User: The target is a YozE SAM-like domain-containing protein from Eubacteriales.

Target sequence: MSDFMKWLYAHYIRPQLDAAPPDDYEMPLSLLEGELTSEMAADYEKAREFTAIHAFLLGLRTGRGLPL

Starting antibody Fv, numbered sequentially along each chain: VH: QVELVQSGAEVKKPGESLKISCKGSGYKFNYYWFGWVRQAPGKGLEWMGIIVLGTSVTRYSPSFQGQVTISADKSISTAYLQWSSLKASDTAMYYCATKRFMRRRFQYWGQGTLVTVSS VL: DIALTQPASVSGSPGQSITISCTGTSSDTSIMDYLSWYQQHPGKAPKLMIYDAFQRASGVSNRFSGSKSGNTASLTISGLQAEDEADYYCSSYDFSNLHFVFGGGTKLTVL

The two are predicted to dock like this:
């Protein structure tokens, strides 16, 4: 993952994701947070970052087919 | 558009019980976690504990474990902080604040509830 | 067992830049990845200014910026204004114990 893509996640992608209201996909996860270890929580954040960056890049490559 | 409205100021005597509330209004509060933060007069912020509204799972700061009870009624999006026997040292401003899953910050804060305990 | 240490006070003149530090007692520097800054004016509830070390909360002026290095996070206020006079708290979160911690607070005085 390039330094630019990490910068783009932190400054552009993540703020958009964090601003969205919670939905049905967030509720089951909110119930699990109390059982996460520090290592598991870090792994979740890494997976979230990777997935968000990859989906964003895929959307740019495929163009108009994404509802943005 | 999330608002937290806390119950009004309280003046109490040592030994009395007290339960204060924090009601959330806005969207889908059952997904939010409610934290309680104490601020003694002229002092800093102290985290007291947090409750997961959807499960009622609670965690207390070591400094407050056994000193207070945190509870919730998710049907009315309300968290509670209560004492069975107040002390003069419990005189403080008490804030509630919320966070979402994996958001490591308190985004929304109530207006505070001033609790005064004196003879 | 995480503790956060801040200077008791800092001061600056209008137009200057000032920096408030927040240092953790743990050797685990990952707590700085999730460091937040709160501003509190007298008689008011705290307001979230910075989260995740460097992210500005919605509606917060770009004069406020956050950074981290090792076991220390910093809040920098550029173009200091009279209304910036307030108490500032850093805070972090320990997922292992579901514990939040606040620093002791820093009183910013604008001269």
């Amino acid at each position: 993952m390039s330094d630019f893509m990490k910068w783009l996640y932190a400054h552009y992608i993540r703020p958009q994701l964090d601003a969205a209201p919670p939905d049905d996909y967030e509720m089951p996860l909110s119930l699990l947070e109390g059982e996460l270890t520090s290592e598991m929580a870090a792994d979740y954040e890494k997976a979230r970052e990777f997935t968000a960056i990859h989906a964003f890049l895929l959307g740019l490559r495929t163009g108009r087919g994404l509802p943005l | 558009q999330v608002e937290l409205v806390q119950s009004g100021a309280e003046v109490k005597k040592p030994g009395e019980s007290l339960k204060i509330s924090c009601k959330g209004s806005g969207y889908k509060f059952n997904y939010y976690w409610f934290g309680w933060v104490r601020q003694a007069p002229g002092k800093g912020l102290e985290w007291m504990g947090i409750i997961v509204l959807g499960t009622s799972v609670t965690r207390y700061s070591p400094s407050f474990q056994g000193q207070v009870t945190i509870s919730a009624d998710k049907s009315i999006s309300t968290a509670y902080l209560q004492w069975s026997s107040l002390k003069a040292s419990d005189t403080a401003m008490y804030y509630c604040a919320t966070k979402r899953f994996m958001r490591r910050r308190f985004q929304y804060w109530g207006q505070g509830t001033l609790v005064t305990v004196s003879s | 067992d995480i503790a956060l240490t801040q200077p008791a006070s800092v001061s600056g003149s209008p137009g200057q830049s000032i920096t408030i530090s927040c240092t953790g007692t743990s050797s685990d520097t990952s707590i700085m990845d999730y460091l937040s800054w709160y501003q509190q004016h007298p008689g008011k509830a705290p307001k979230l200014m910075i989260y995740d070390a460097f992210q500005r909360a919605s509606g917060v002026s770009n004069r406020f910026s956050g950074s981290k290095s090792g076991n220390t996070a910093s809040l920098t206020i550029s173009g200091l204004q009279a209304e910036d006079e307030a108490d500032y708290y850093c805070s972090s979160y320990d997922f292992s114990n579901l514990h939040f911690v606040f620093g002791g607070g820093t009183k910013l005085t604008v001269l």

All structures and outcomes here are computed predictions, untested by experiment.

What happens with heavy K99N + light F95T?

Advisor: Computed binding goes down. In the starting design, our baseline, heavy K99 in CDR-H3 forms a salt bridge with target E33, while light F95 in CDR-L3 rests against target E33 and A41. The swaps remove a positive charge and an aromatic ring, but the mutant cannot be placed reliably on the target, and either loss could be responsible.

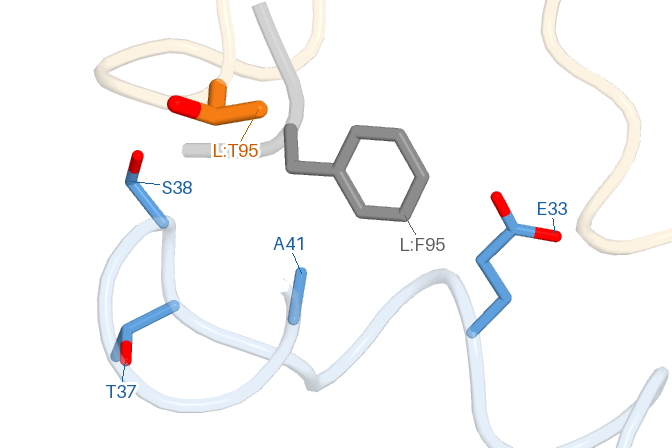
Light F95T, overlaid on the baseline pose near target E33, S38 and A41, with the old side chain gray, the new one orange and target residues blue. Dashes in these pictures mark polar contacts in a single prediction; the text counts only contacts that most of the models share.

User: What about heavy F101L + light F54H?

Advisor: The pair is predicted to be neutral, so the baseline stays. Heavy F101 in CDR-H3 touches target E26, L29, S30, E33 and Y44, and leucine keeps only L29 and S30. Light position 54 in CDR-L2 has no lasting contact with either side chain. The large ring at heavy 101 looks dispensable, though small contact changes elsewhere may compensate.

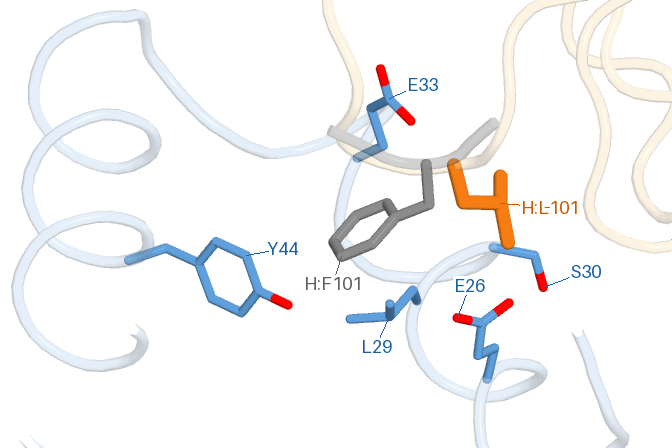
Heavy F101L beside target E26, L29, S30, E33 and Y44.

User: And heavy M102K?

Advisor: This swap is expected to hurt. Heavy M102 in CDR-H3 nestles among target E33, L36, A41 and Y44, with its backbone hydrogen-bonded to E33. The mutant's position is uncertain, but a plausible cost is putting a charged group into a largely hydrophobic site.

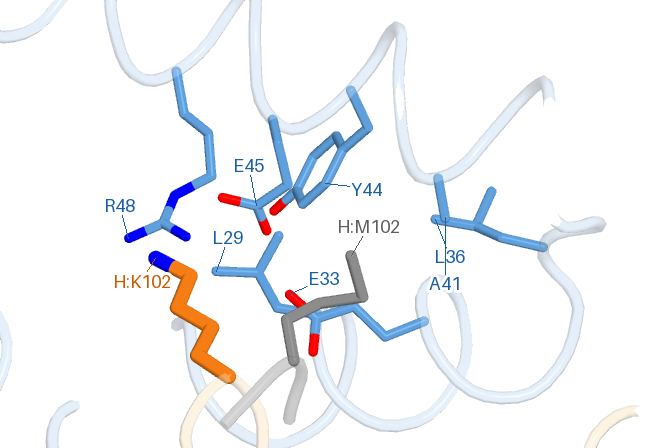
Heavy M102K among target E33, L36, A41 and Y44.

User: What does heavy K99N do alone?

Advisor: Predicted affinity is lower, even with light F95 intact. There is no dependable model of this complex, but short, neutral asparagine cannot replace lysine's salt bridge to target E33. That charge pair probably matters.

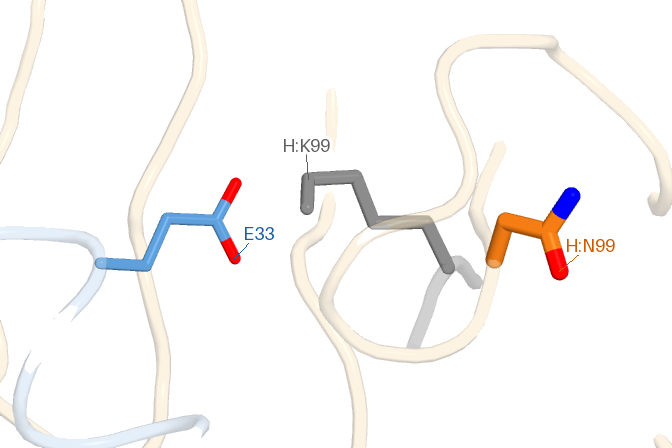
Heavy K99N next to target E33.

User: How does light Q55W fare?

Advisor: Computed binding is about the same. Light Q55 in CDR-L2 hydrogen-bonds to the backbone of target A10, whereas tryptophan leans on A10 and R14. The salt bridge from heavy R105 to target D18 also disappears. Gains and losses may cancel, and the swap is not kept.

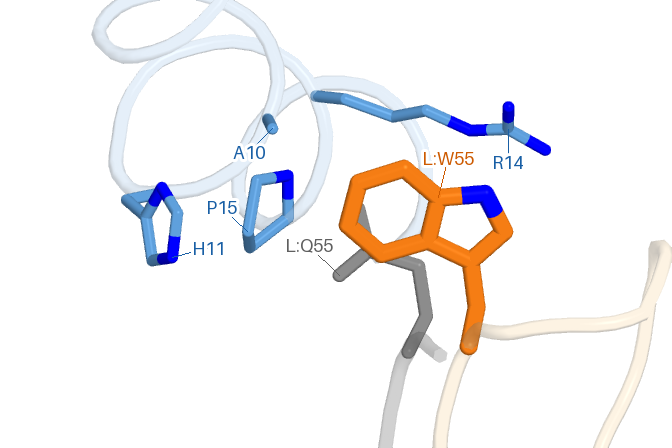
Light Q55W near target A10, H11, R14 and P15.

User: What about heavy Y31I?

Advisor: It is computed to be unfavorable. Heavy Y31 in CDR-H1 lies against target P22 and M27. Branched isoleucine may cover that nonpolar patch less well than a flat ring, although the mutant's placement is too uncertain to show it.

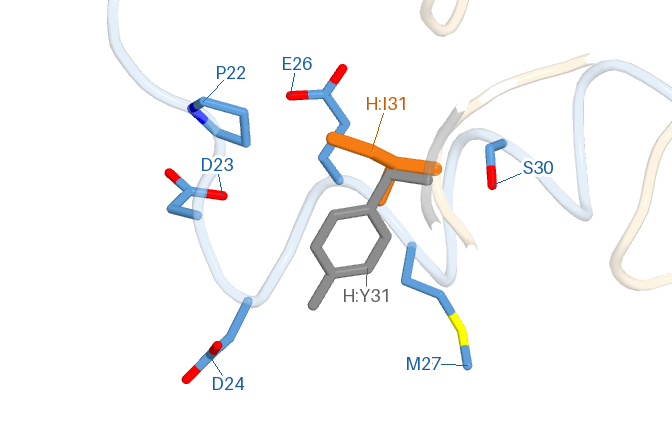
Heavy Y31I near target P22, E26, M27 and S30.

User: And heavy F101P?

Advisor: Predicted affinity is much higher, and this mutant becomes the baseline. Proline keeps contact with target E26, L29 and S30 while giving up E33 and Y44. The heavy Y31 backbone gains a hydrogen bond to target S30 and heavy M102 reaches target L29, though heavy R105 loses its bridge to target D18. Proline restricts the backbone, so it may hold CDR-H3 in a shape that suits this helix. Smaller size alone seems insufficient, since the leucine-containing mutant is neutral.

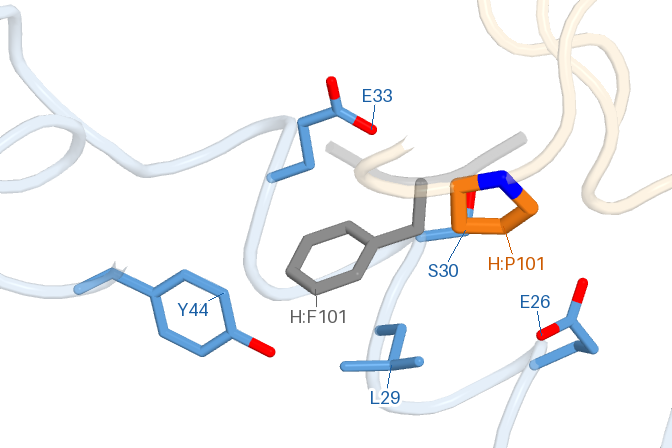
Heavy F101P with target E26, L29, S30, E33 and Y44.

User: What comes of heavy W33R + heavy M102V?

Advisor: Together they are predicted to be deleterious. Heavy W33 in CDR-H1 covers target E33 and G34 and hydrogen-bonds to E33. Arginine forms a salt bridge with E33 and a hydrogen bond to the S30 backbone, but leaves G34. Valine at heavy 102 keeps target Y44 and the backbone bond to E33, and touches R48, but loses methionine's packing against L29, E33 and L36. Lost packing may outweigh the new charge pair, though the swaps cannot be judged separately.

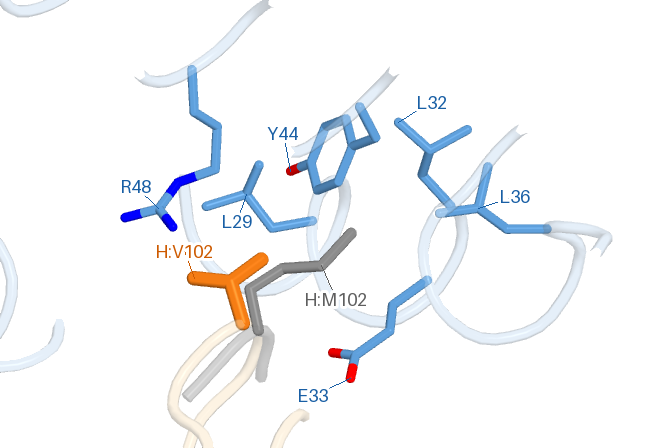
Heavy M102V among target L29, E33, L36, Y44 and R48.

User: How about heavy R104Y?

Advisor: Computed binding goes up, and the swap joins heavy F101P in the baseline. Heavy R104 in CDR-H3 forms salt bridges with target E33 and E45. Tyrosine instead lies against E45 and hydrogen-bonds to it, while heavy M102 loses touch with target L36. Tyrosine may be less costly to bury, and it avoids placing a positive charge near target R14, as arginine does in the starting design.

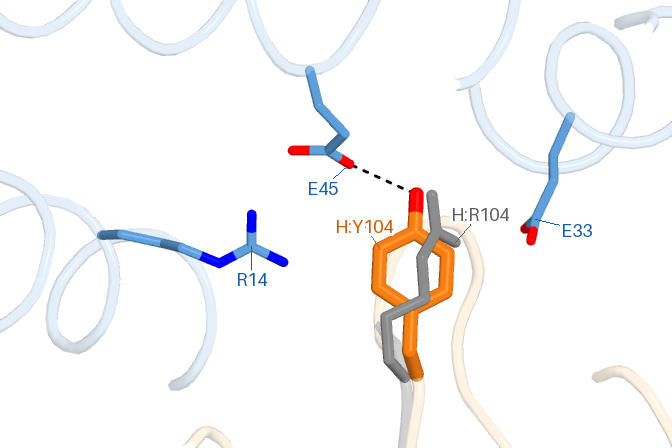
Heavy R104Y with target R14, E33 and E45.

User: What about heavy R103Y + light Q55D?

Advisor: This pair is expected to hurt badly. Heavy R103 in CDR-H3 contacts target D18, hydrogen-bonds to its backbone and forms a salt bridge with E26. Tyrosine still touches and hydrogen-bonds to D18, but the bridge is gone. Light D55 keeps glutamine's contact with target P15 while bringing a negative charge close to D18. Both swaps make the binder less positive beside an acidic patch, which likely explains the drop.

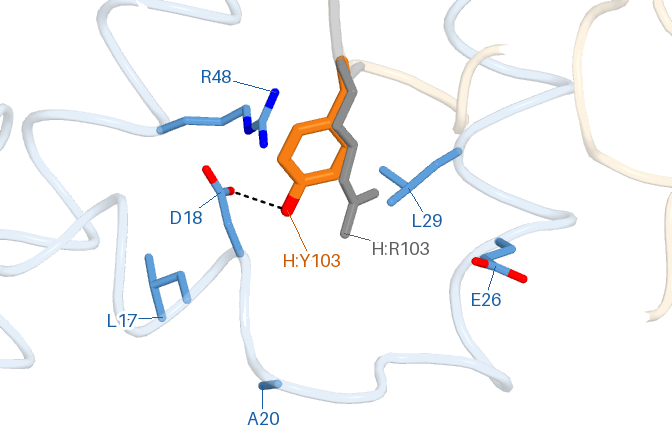
Heavy R103Y near target D18, A20, E26 and R48.

User: And heavy Y104A + light F54Y?

Advisor: Predicted affinity is far lower. Alanine loses the packing and hydrogen bond between heavy Y104 and target E45. Light F54 touches target H11 in this baseline, but tyrosine there finds no stable partner. The binder also shifts, taking heavy W33 and V57 off target G34 while making other contacts. This fits a useful role for heavy Y104 without isolating it.

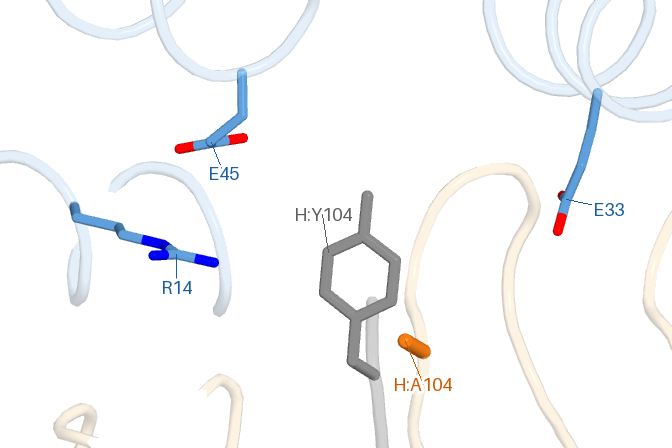
Heavy Y104A with target R14, E33 and E45.

User: What does heavy P101K + heavy M102T do?

Advisor: Computed binding goes down sharply. In the baseline, heavy P101 sits against target E26, L29 and S30, and heavy M102 against target L29, L32, E33 and Y44. No trustworthy arrangement emerges for the mutant. Losing proline's rigidity, methionine's hydrophobic reach or both could account for the result.

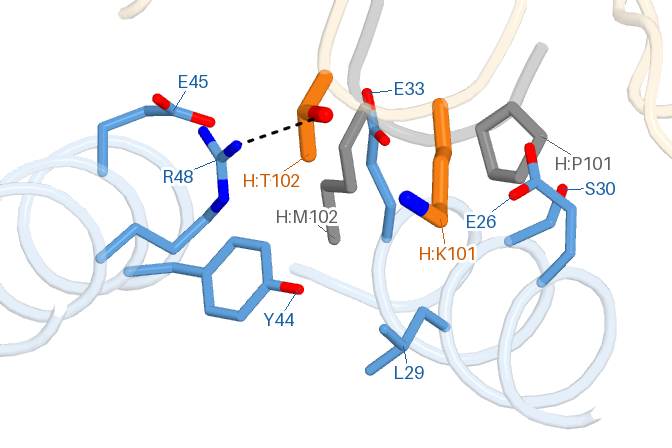
Heavy P101K + heavy M102T near target E26, L29, S30, E33 and Y44.

User: How does heavy Y31F + light F54T compare?

Advisor: It is computed to be unfavorable. Phenylalanine at heavy 31 retains target M27 and the backbone bond to S30, but drops tyrosine's contacts with P22 and E26. Threonine at light 54 loses target H11. The binder shifts, and heavy R59 no longer bonds to the backbone of target E33. Either the missing hydroxyl or the missing light-chain ring could be the cause.

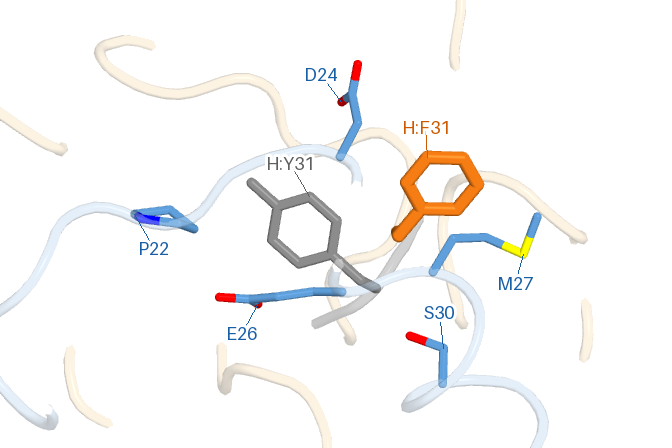
Heavy Y31F near target P22, E26, M27 and S30.

User: What about heavy F29I + heavy M102F?

Advisor: The pair is predicted to be beneficial, and both swaps enter the baseline. Heavy F102 keeps methionine's contacts with target L29, L32, E33 and Y44, adds L36, and hydrogen-bonds through its backbone to R48 as well as E33. The ring plausibly fills this hydrophobic site more fully. Heavy position 29 in CDR-H1 has no persistent target contact before or after, yet nearby heavy Y27 gains target D23 and D24 as heavy Y31 leaves target P22 and E26. Heavy F29I may therefore contribute by reshaping its loop.

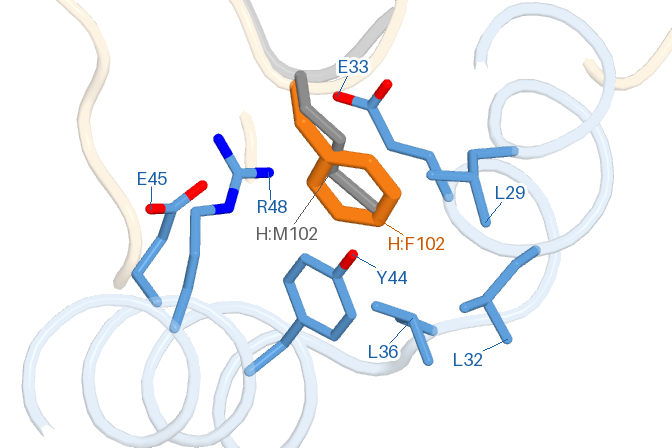
Heavy M102F among target L29, L32, E33, L36, Y44 and R48.

User: And heavy Y31K + heavy R103K?

Advisor: Predicted affinity is much lower. Lysine at heavy 31 keeps target M27 and the backbone bond to S30, but loses the ring's contacts with P28 and L31. Heavy R103 bridges target D18 and E26, whereas lysine pairs only with D18 and sits near the positive target R48. Arginine's broad charged group may span these acids better, though the lost ring could matter as much.

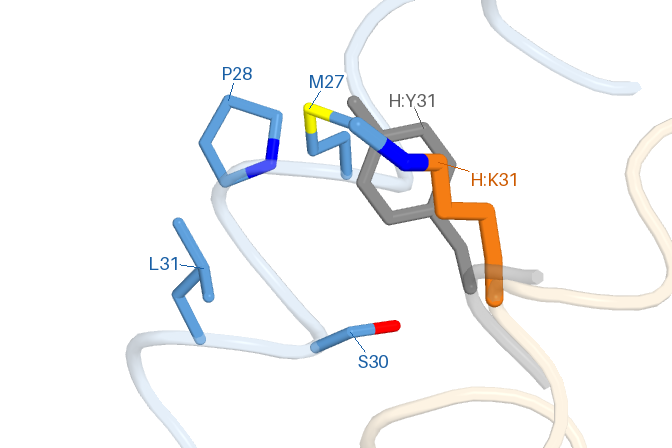
Heavy Y31K beside target M27, P28, S30 and L31.

User: What happens with light L98F?

Advisor: It is expected to hurt. Light L98 in CDR-L3 touches target S38, and phenylalanine spreads across T37, S38 and A41. The contacts do not explain the decline: touching more of the target is no guarantee of higher predicted affinity.

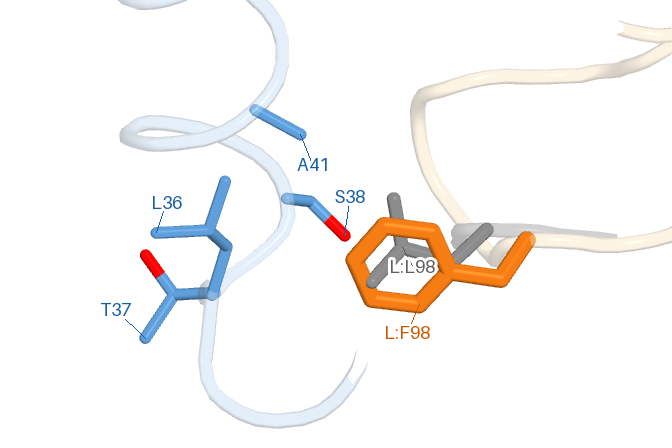
Light L98F near target L36, T37, S38 and A41.

User: How about heavy R59G + heavy P101A?

Advisor: Computed binding goes down. Glycine removes the hydrogen bond from heavy R59 in CDR-H2 to the backbone of target E33. Alanine at heavy 101 keeps target L29 and S30, loses M27 and gains a backbone bond to E26. Heavy Y27 also lets go of target D23 and D24. Both swaps allow more backbone freedom, which may loosen the loops, but their shares are unknown.

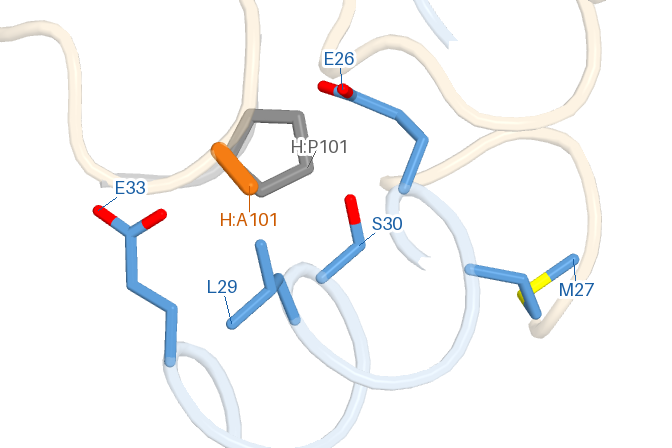
Heavy P101A with target E26, M27, L29 and S30.

User: Which design is best overall?

Advisor: The best carries heavy F29I + F101P + M102F + R104Y, with the light chain unchanged. Its predicted affinity is far higher than the starting design's, and its interface is modelled with confidence.

Final sequence: VH: QVELVQSGAEVKKPGESLKISCKGSGYKINYYWFGWVRQAPGKGLEWMGIIVLGTSVTRYSPSFQGQVTISADKSISTAYLQWSSLKASDTAMYYCATKRPFRYRFQYWGQGTLVTVSS VL: DIALTQPASVSGSPGQSITISCTGTSSDTSIMDYLSWYQQHPGKAPKLMIYDAFQRASGVSNRFSGSKSGNTASLTISGLQAEDEADYYCSSYDFSNLHFVFGGGTKLTVL

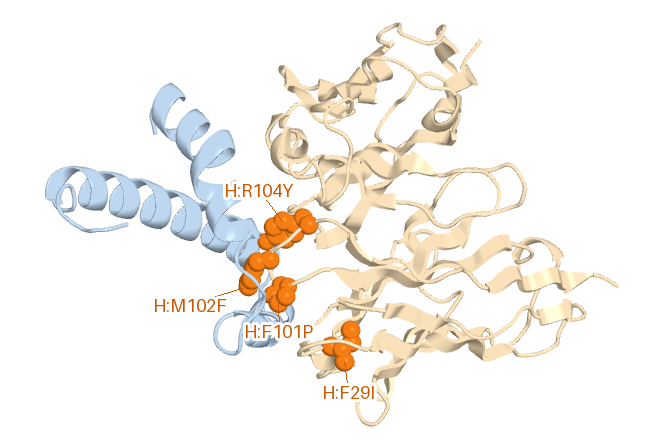
The whole final complex, with the target pale blue, the binder pale orange and the side chains that differ from the start as orange spheres.

User: What does this target want from a binder?

Advisor: The predictions favor an interface centered on CDR-H3. Single swaps support proline at heavy 101 against target L29 and S30, tyrosine at heavy 104 against target E45, and lysine at heavy 99 paired with target E33. Heavy 102 appears to need a large hydrophobic side chain for the site lined by target L29, L32, L36 and Y44, although phenylalanine's advantage appears only alongside heavy F29I.

Around that core, they favor tyrosine at heavy 31 over target M27. Paired swaps suggest, less firmly, keeping heavy R103 between target D18 and E26, heavy W33 and R59 beside target E33, and light F54 against target H11.

They argue against charged or small side chains at heavy 102, removing the charge at heavy 99, stripping the rings from heavy 31 or 104, and enlarging light L98 to phenylalanine. Light 55 tolerates tryptophan, but an acid there, close to target D18, is probably best avoided.